What gives this patch of the target its character? A phenylalanine, greasy and aromatic, on a helix where a binder can reach it, with an aspartate three residues further along. The target is FliS, the flagellar secretion chaperone, from a Spirochaetaceae bacterium; in bacteria it escorts flagellin before export.

Target sequence: MGLRANPVDAYKQTRVRTASQGRVIVMLYDEAIRQLDVAVHAIGEGTRGYDKVNSAVSKAQQIITELMVSLDFDKGGAFAQSMLNLYMFFNRQLTEANLNKQAEPLQKVHGFLTDLRDAWDEAEKTTSYDNSAGSNGVNIAG

What meets it? A nanobody, a single antibody domain that binds mainly through three loops, CDR1 to CDR3.

Starting nanobody: DVQLQASGGGSVQAGGSLRLSCVASQNIAGITSLGWYRQVPGSQRERVALIIVDLILYAGSVEGRFTISRDNAKNSIYLQMNNLKPEDSAVYYCRARDIKEYWGQGTQVTVSS

Predicted complex (target, then binder):
Amino acid sequence: MGLRANPVDAYKQTRVRTASQGRVIVMLYDEAIRQLDVAVHAIGEGTRGYDKVNSAVSKAQQIITELMVSLDFDKGGAFAQSMLNLYMFFNRQLTEANLNKQAEPLQKVHGFLTDLRDAWDEAEKTTSYDNSAGSNGVNIAG
Amino acid sequence: DVQLQASGGGSVQAGGSLRLSCVASQNIAGITSLGWYRQVPGSQRERVALIIVDLILYAGSVEGRFTISRDNAKNSIYLQMNNLKPEDSAVYYCRARDIKEYWGQGTQVTVSS
């Protein structure tokens, strides 16, 4: 499902994007994960499902690309670079899986996105629930 | 299926250190999502540290004090825990994810004030 350009839709989407950044990230992860579920199921349908695989993988890759372009390298530094490298890896894996119609690489990226999604969700809940108590966010070392 | 055996827990005074180990029954080089979680009775299991491919994530409460690492030759992942606090007391579980999710049996960490 693609977003159609529309002044009203773009405005409502902008308002959602000005909410908590962590909440927006979790929503994007959830949709990418859902699209990978659709793709894996469609692979199980054999050649009948190939159009669905192509569409679902493309949508997941578009969401991952949106996550790439929303990275803040000035504030994020090495963390943002690590995330960029990881998102590029995901998109390469998804391209290969779609070309070969293989479920395994889709399932692996699904797992990675789920782990990241949970980490972002925990950070968002902590910030939203207990803003005055300090930080319990996800941090990168490496 | 991968079987995980966690060890290295124990009792320690606040400010002390412990090193947890988790040995896998199979080669972990192809398992690219590895981590440590902890659980206090009556609470949900919480993420402590996670390796996703080359990305390492820590819970904010342990950042700077804990270090996760892997040794593929020994089929092991480790959690070095420094400057331990009473709130770090929990059962610590190692986890590996490939297509399926695998958990260790847990190892108890108790930090006294």

How are residues counted? Sequentially along each chain as shown, not by an antibody scheme. The phenylalanine is therefore target Phe112 and the aspartate target Asp115. In the starting model, binder Thr32, Ser33, Ile52 and Val53 gather on Phe112, while binder Arg95 and Arg97 form salt bridges with Asp115.

How far can all this be trusted? Structures and outcomes alike are computed, not measured, so any predicted effect on binding may be mistaken. Each variant below is compared with the reference, meaning the best design so far, which at first is the starting nanobody.

## Serine 33 to valine

With respect to the target, is the serine 33 to valine variant predicted to improve on the reference?

No, it is a predicted step backward, and the reference stays. Ser33, in CDR1, rests against target Phe112 and hydrogen-bonds to target Asp115. The model cannot place Val33 reliably. A likely reason is that valine's side chain is greasy and cannot hydrogen-bond to the aspartate.

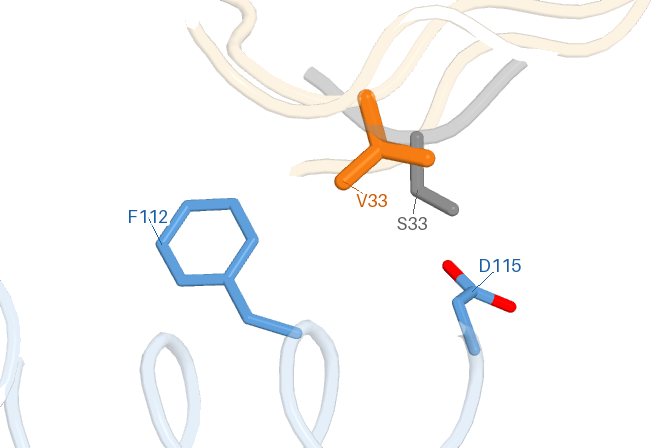
Serine 33 to valine near target Phe112 and Asp115, with the old side chain in gray, the new one in orange and the target's residues in blue. Only one of the repeated predictions is pictured each time, with dashes for its possible hydrogen bonds; the description keeps to bonds found in a majority of the models.

## Tyrosine 58 to serine

What is the binding consequence of the tyrosine 58 to serine variant?

Binding is predicted to be essentially unaltered, so the reference is kept. Tyr58, in CDR2, meets target Asn139 through a hydrogen bond between the two backbones, and Ser58 keeps it. That probably explains the tolerance: the substitution changes only the side chain. Elsewhere, binder Arg47 loses its packing against target Asp118, with no clear predicted cost.

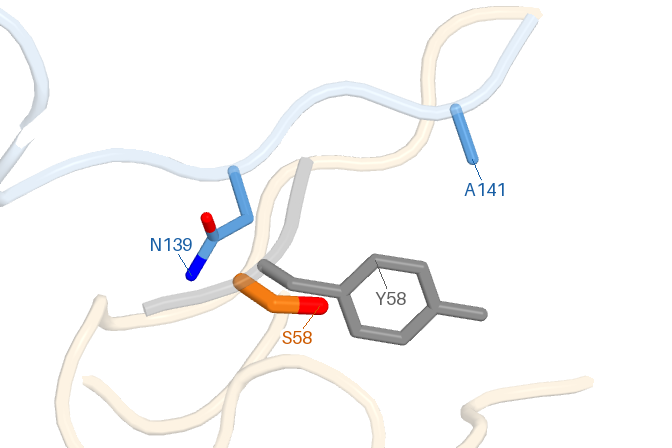
Tyrosine 58 to serine, with target Asn139 and Ala141.

## Leucine 55 to histidine, arginine 97 to serine, isoleucine 99 to histidine

Suppose leucine 55 to histidine, arginine 97 to serine and isoleucine 99 to histidine were introduced into the binder together. What would happen to its binding?

It would probably weaken by a large margin, and the reference stands. Leu55, in CDR2, packs on target Met83 and Leu86. In CDR3, Arg97 packs on target Gly111 and pairs with Asp115, while Ile99 lies against target Glu104 and Gln107. None of the replacements has a dependable modelled position. The set swaps greasy side chains for polar ones and removes a positive charge, a plausible source of the loss, but the blame cannot be divided among the three.

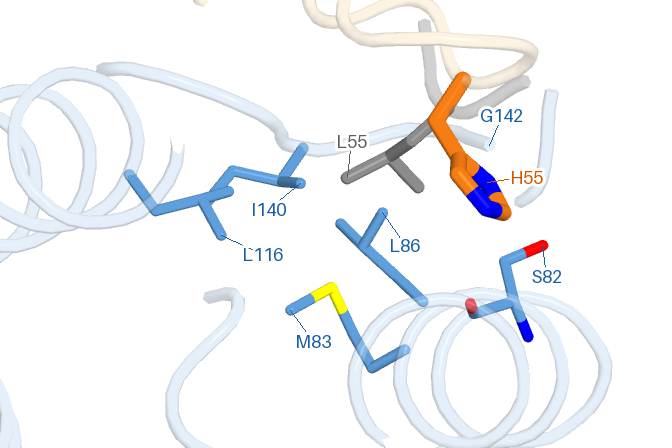
Leucine 55 to histidine, with target Met83, Leu86 and Leu116 among the residues drawn.

## Arginine 97 to lysine

With respect to the target, is the arginine 97 to lysine variant predicted to be better than the reference?

No, the two are predicted to be roughly equal, and the reference is retained. Arg97 packs on target Gly111 and forms a salt bridge with target Asp115; Lys97 does both as well. The shared positive charge is the likely reason the substitution is tolerated.

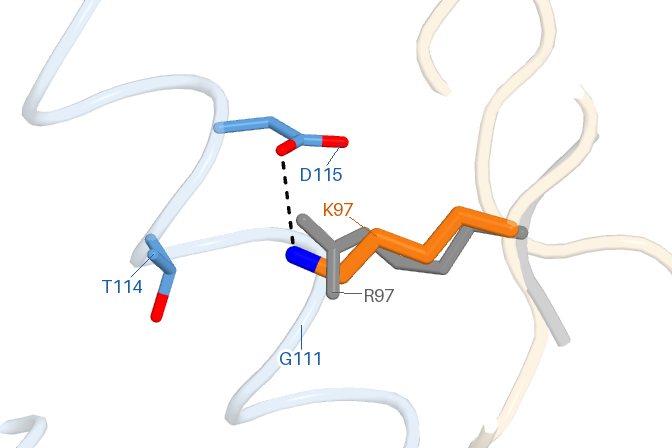
Arginine 97 to lysine, with target Gly111, Thr114 and Asp115.

## Leucine 57 to valine, arginine 95 to tyrosine, isoleucine 99 to leucine

What is the binding consequence of combining leucine 57 to valine, arginine 95 to tyrosine and isoleucine 99 to leucine?

Binding is predicted to be greatly reduced, so the reference does not change. Leu57, in CDR2, packs on target Phe79 and Ile140; Arg95, in CDR3, forms a salt bridge with target Asp115; Ile99 packs on target Glu104 and Gln107. The new side chains cannot be placed with confidence. Tyrosine has no positive charge to replace arginine's, which may contribute, but the three substitutions were made together and no single one can be held responsible.

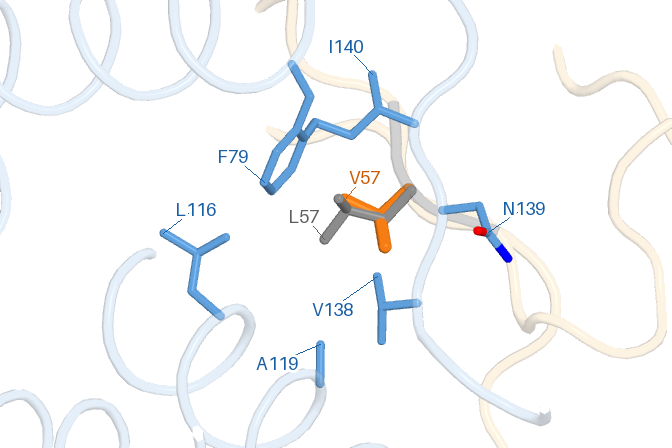
Leucine 57 to valine, laid onto the earlier design's pose, with target Phe79, Leu116 and Ile140 among the residues drawn.

## Isoleucine 99 to asparagine

Suppose isoleucine 99 to asparagine were introduced into the binder. What would happen to its binding?

It would probably weaken, and the reference remains in place. Ile99, in CDR3, packs on target Glu104 and Gln107, whereas the position of Asn99 is uncertain. Although those target residues are polar, their side chains include carbon stretches that a greasy residue can cover. Asparagine, being polar, is probably less suited to that job.

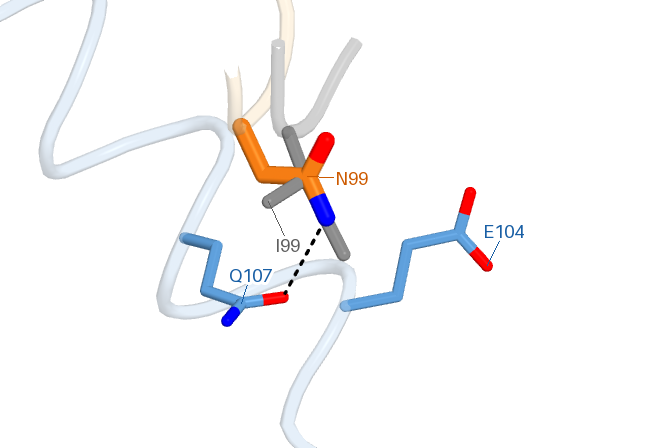
Isoleucine 99 to asparagine, with target Glu104 and Gln107.

## Threonine 32 to tyrosine

With respect to the target, does the threonine 32 to tyrosine variant come out ahead of the reference in the predictions?

No, it is predicted to be about equal, and the reference carries on. Thr32, in CDR1, packs on target Phe112, and so does Tyr32. An aromatic ring might be expected to gain something beside a phenylalanine, but the contacts do not show why no benefit is predicted.

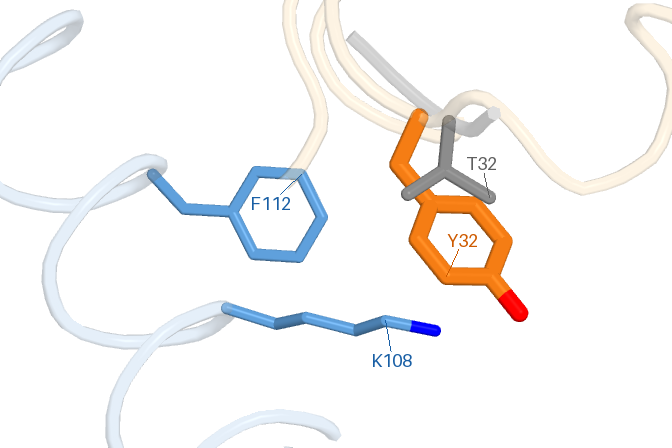
Threonine 32 to tyrosine, with target Lys108 and Phe112.

## Serine 33 to asparagine

What is the binding consequence of the serine 33 to asparagine variant?

Binding is predicted to be greatly enhanced, and this variant becomes the new reference. Like Ser33, Asn33 packs on target Phe112 and hydrogen-bonds to target Asp115. The nanobody also shifts in its modelled pose. Asparagine stays polar while being larger than serine, which may suit the site, but contacts so alike do not account for the size of the gain.

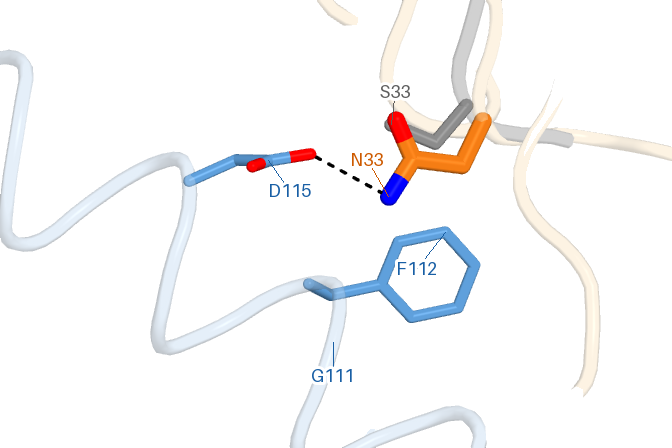
Serine 33 to asparagine, with target Gly111, Phe112 and Asp115.

## Isoleucine 52 to phenylalanine

Suppose isoleucine 52 to phenylalanine were introduced into the new reference. What would happen to its binding?

It would probably weaken severely, so the reference with Asn33 stays. In that design Ile52, in CDR2, packs on target Leu86, Phe112 and Leu116. Phe52 has no reliable modelled position. It is just as greasy, so the likelier problem is its bulky ring in a space that accepts isoleucine.

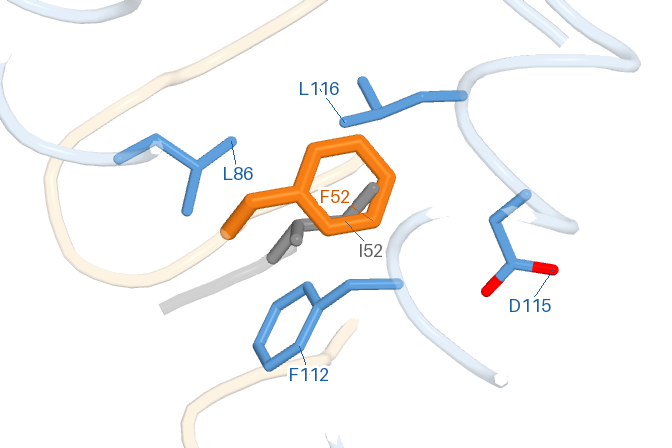
Isoleucine 52 to phenylalanine, with target Leu86, Phe112, Asp115 and Leu116.

## Isoleucine 52 to tyrosine

With respect to the target, is the isoleucine 52 to tyrosine variant predicted to improve on the reference?

No, it is predicted to be a large step backward, and the reference is unchanged. The contacts at stake are again those of Ile52 with target Leu86, Phe112 and Leu116, and Tyr52 cannot be placed confidently. Tyrosine is also a large aromatic residue, so this result fits the same inference about bulk.

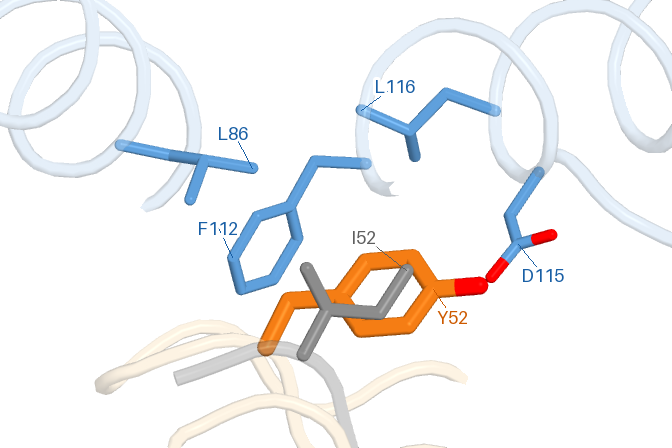
Isoleucine 52 to tyrosine, with target Leu86, Phe112, Asp115 and Leu116.

## Asparagine 33 to leucine

What is the binding consequence of the asparagine 33 to leucine variant?

Binding is predicted to be greatly reduced, and the reference keeps Asn33. That residue packs on target Phe112 and hydrogen-bonds to target Asp115, while Leu33 has no trustworthy pose. Leucine is close to asparagine in size but cannot hydrogen-bond through its side chain, so lost polarity is the likely reason, as it was for valine here.

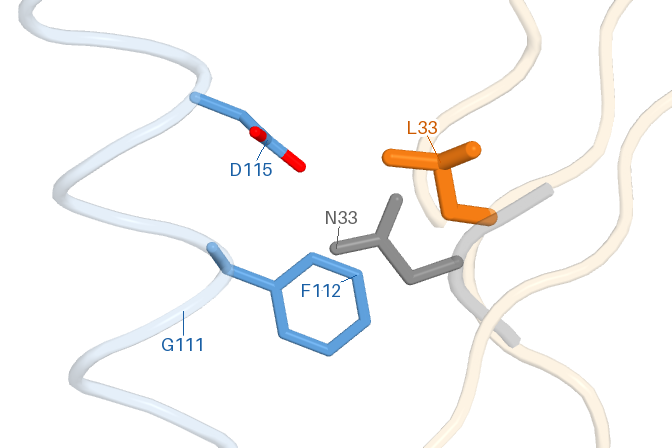
Asparagine 33 to leucine, with target Gly111, Phe112 and Asp115.

## Leucine 50 to isoleucine, isoleucine 56 to arginine, leucine 57 to arginine

Suppose leucine 50 to isoleucine, isoleucine 56 to arginine and leucine 57 to arginine were introduced together. What would happen to binding?

It would probably weaken by a wide margin, and the reference is kept. All three positions are in CDR2. Leu50 packs on target Asp115, Ile56 shares a backbone-to-backbone hydrogen bond with target Leu3, and Leu57 packs on target Phe79. The new residues have no dependable positions. Charged arginine is probably a poor stand-in for leucine against a phenylalanine, but the individual effects cannot be separated.

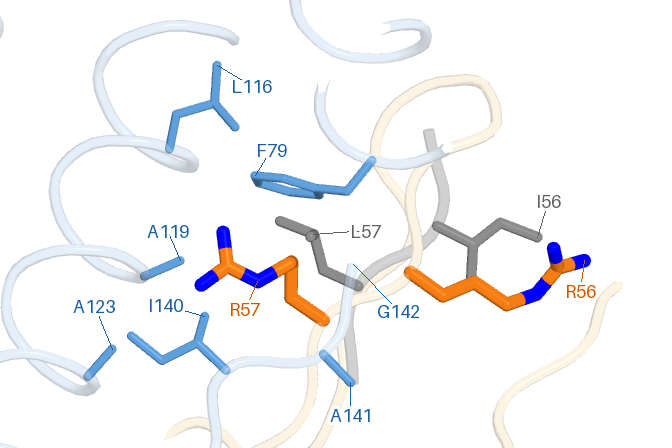
Leucine 57 to arginine and isoleucine 56 to arginine, with target Phe79, Leu116 and Ala119 among the residues drawn.

## Glutamate 101 to isoleucine

With respect to the target, is the glutamate 101 to isoleucine variant predicted to surpass the reference?

Yes, it is a predicted improvement, and it becomes the new reference. Yet neither Glu101, in CDR3, nor Ile101 makes a steady contact with the target. The contacts therefore do not explain the gain. Removing a negative charge from a binder that faces several target acids might help, but that is only a guess.

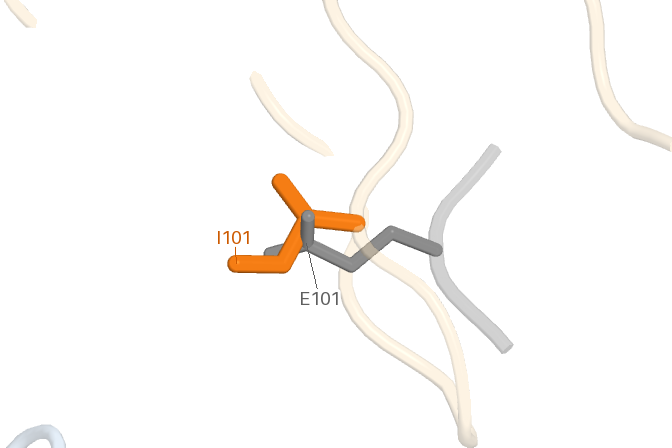
Glutamate 101 to isoleucine, with no target residue close enough to be drawn.

## Tyrosine 58 to alanine

What is the binding consequence of the tyrosine 58 to alanine variant?

Binding is predicted to be practically unaltered, so the reference with Asn33 and Ile101 stays. In this pose Tyr58 has no steady target contact, which probably explains why its side chain can be trimmed. Ala58 only grazes target Gly2 and Leu3, while binder Arg47 gains packing on target Asp118.

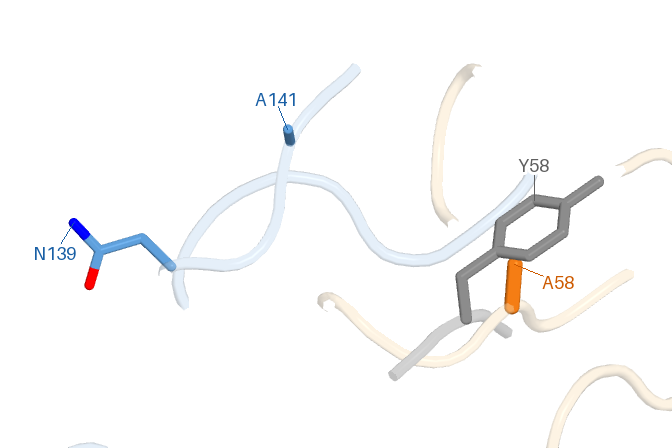
Tyrosine 58 to alanine, with target Asn139 and Ala141.

## Isoleucine 52 to leucine, leucine 57 to tyrosine, isoleucine 99 to leucine

Suppose isoleucine 52 to leucine, leucine 57 to tyrosine and isoleucine 99 to leucine were introduced together. What would happen to binding?

It would likely improve, and this variant becomes the reference. Leu52 keeps the packing on target Phe112 and Leu116 but gives up Leu86. Leu57 had made only slight contact with target Phe79, Leu116 and Ala119; Tyr57 packs on target Pro7, Ala119 and Trp120. Leu99 keeps target Glu104 and exchanges Gln107 for Lys108. Nearby, binder Arg47 gains packing on target Asp118, Leu55 on Ser82 and Arg97 on Asp115, while Leu50 loses Asp115. Tyrosine's larger aromatic surface may help at 57, but the gain belongs to the set.

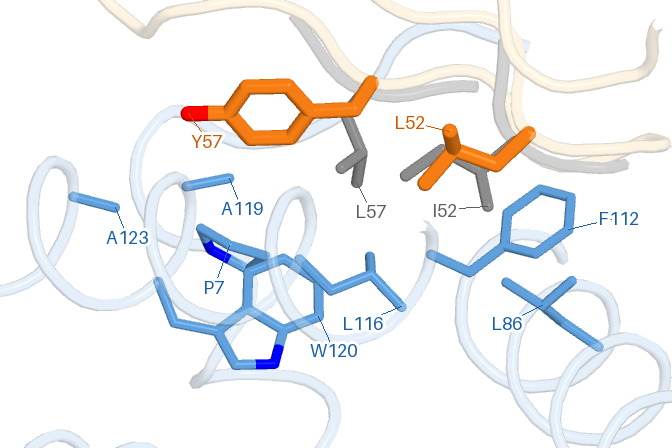
Leucine 57 to tyrosine and isoleucine 52 to leucine, with target Pro7, Phe112, Leu116 and Trp120 among the residues drawn.

## The best design

Which design leads overall? The one just described, with Asn33, Leu52, Tyr57, Leu99 and Ile101. It is predicted to bind far better than the starting nanobody.

Best nanobody: DVQLQASGGGSVQAGGSLRLSCVASQNIAGITNLGWYRQVPGSQRERVALILVDLIYYAGSVEGRFTISRDNAKNSIYLQMNNLKPEDSAVYYCRARDLKIYWGQGTQVTVSS

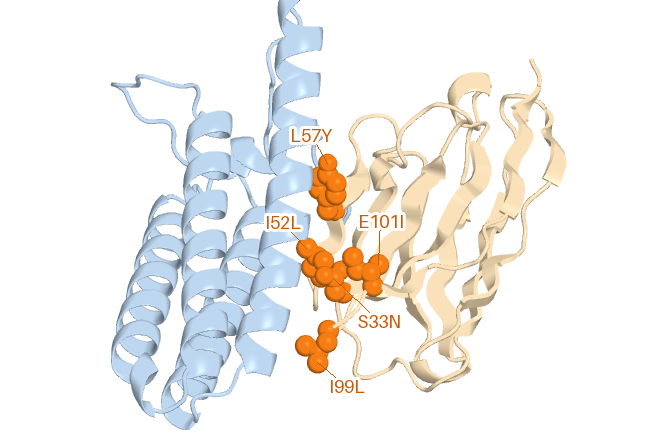
The whole complex, with the target in pale blue, the binder in pale orange and the side chains that differ from the start as orange spheres.

## What this target wants from a binder

Which positions carry the interface? The predictions favor a greasy center edged with charge. Binder Leu52, Val53 and Leu55 cover target Phe112 and its greasy neighbors, and Tyr57 extends that cover to Pro7 and Trp120. Around them, Arg95 and Arg97 pair with target Asp115, Arg47 with Glu122, and Asp98 with Lys108.

What does each position need? Position 33 has the clearest answer: a polar side chain that hydrogen-bonds to Asp115, with asparagine favored over serine and both valine and leucine disfavored. Position 52 favors isoleucine or leucine, though leucine was tried only in company. Position 97 accepts either arginine or lysine, which points to positive charge. Position 99 favors a greasy, non-aromatic residue; leucine appears in both a losing and a winning set, so its own effect is unknown. Tyrosine at 57 is promising but was never tested alone.

What should be avoided? The predictions warn against large aromatic rings at 52, greasy residues at 33 and asparagine at 99. Losing the positive charge at 95 or 97, the leucine at 55, or placing arginine at 57 looks risky, but each was seen only within a losing set.

Where is there freedom? Positions 32 and 58 tolerate the changes tried. Isoleucine is favored over glutamate at 101, for reasons the contacts leave open.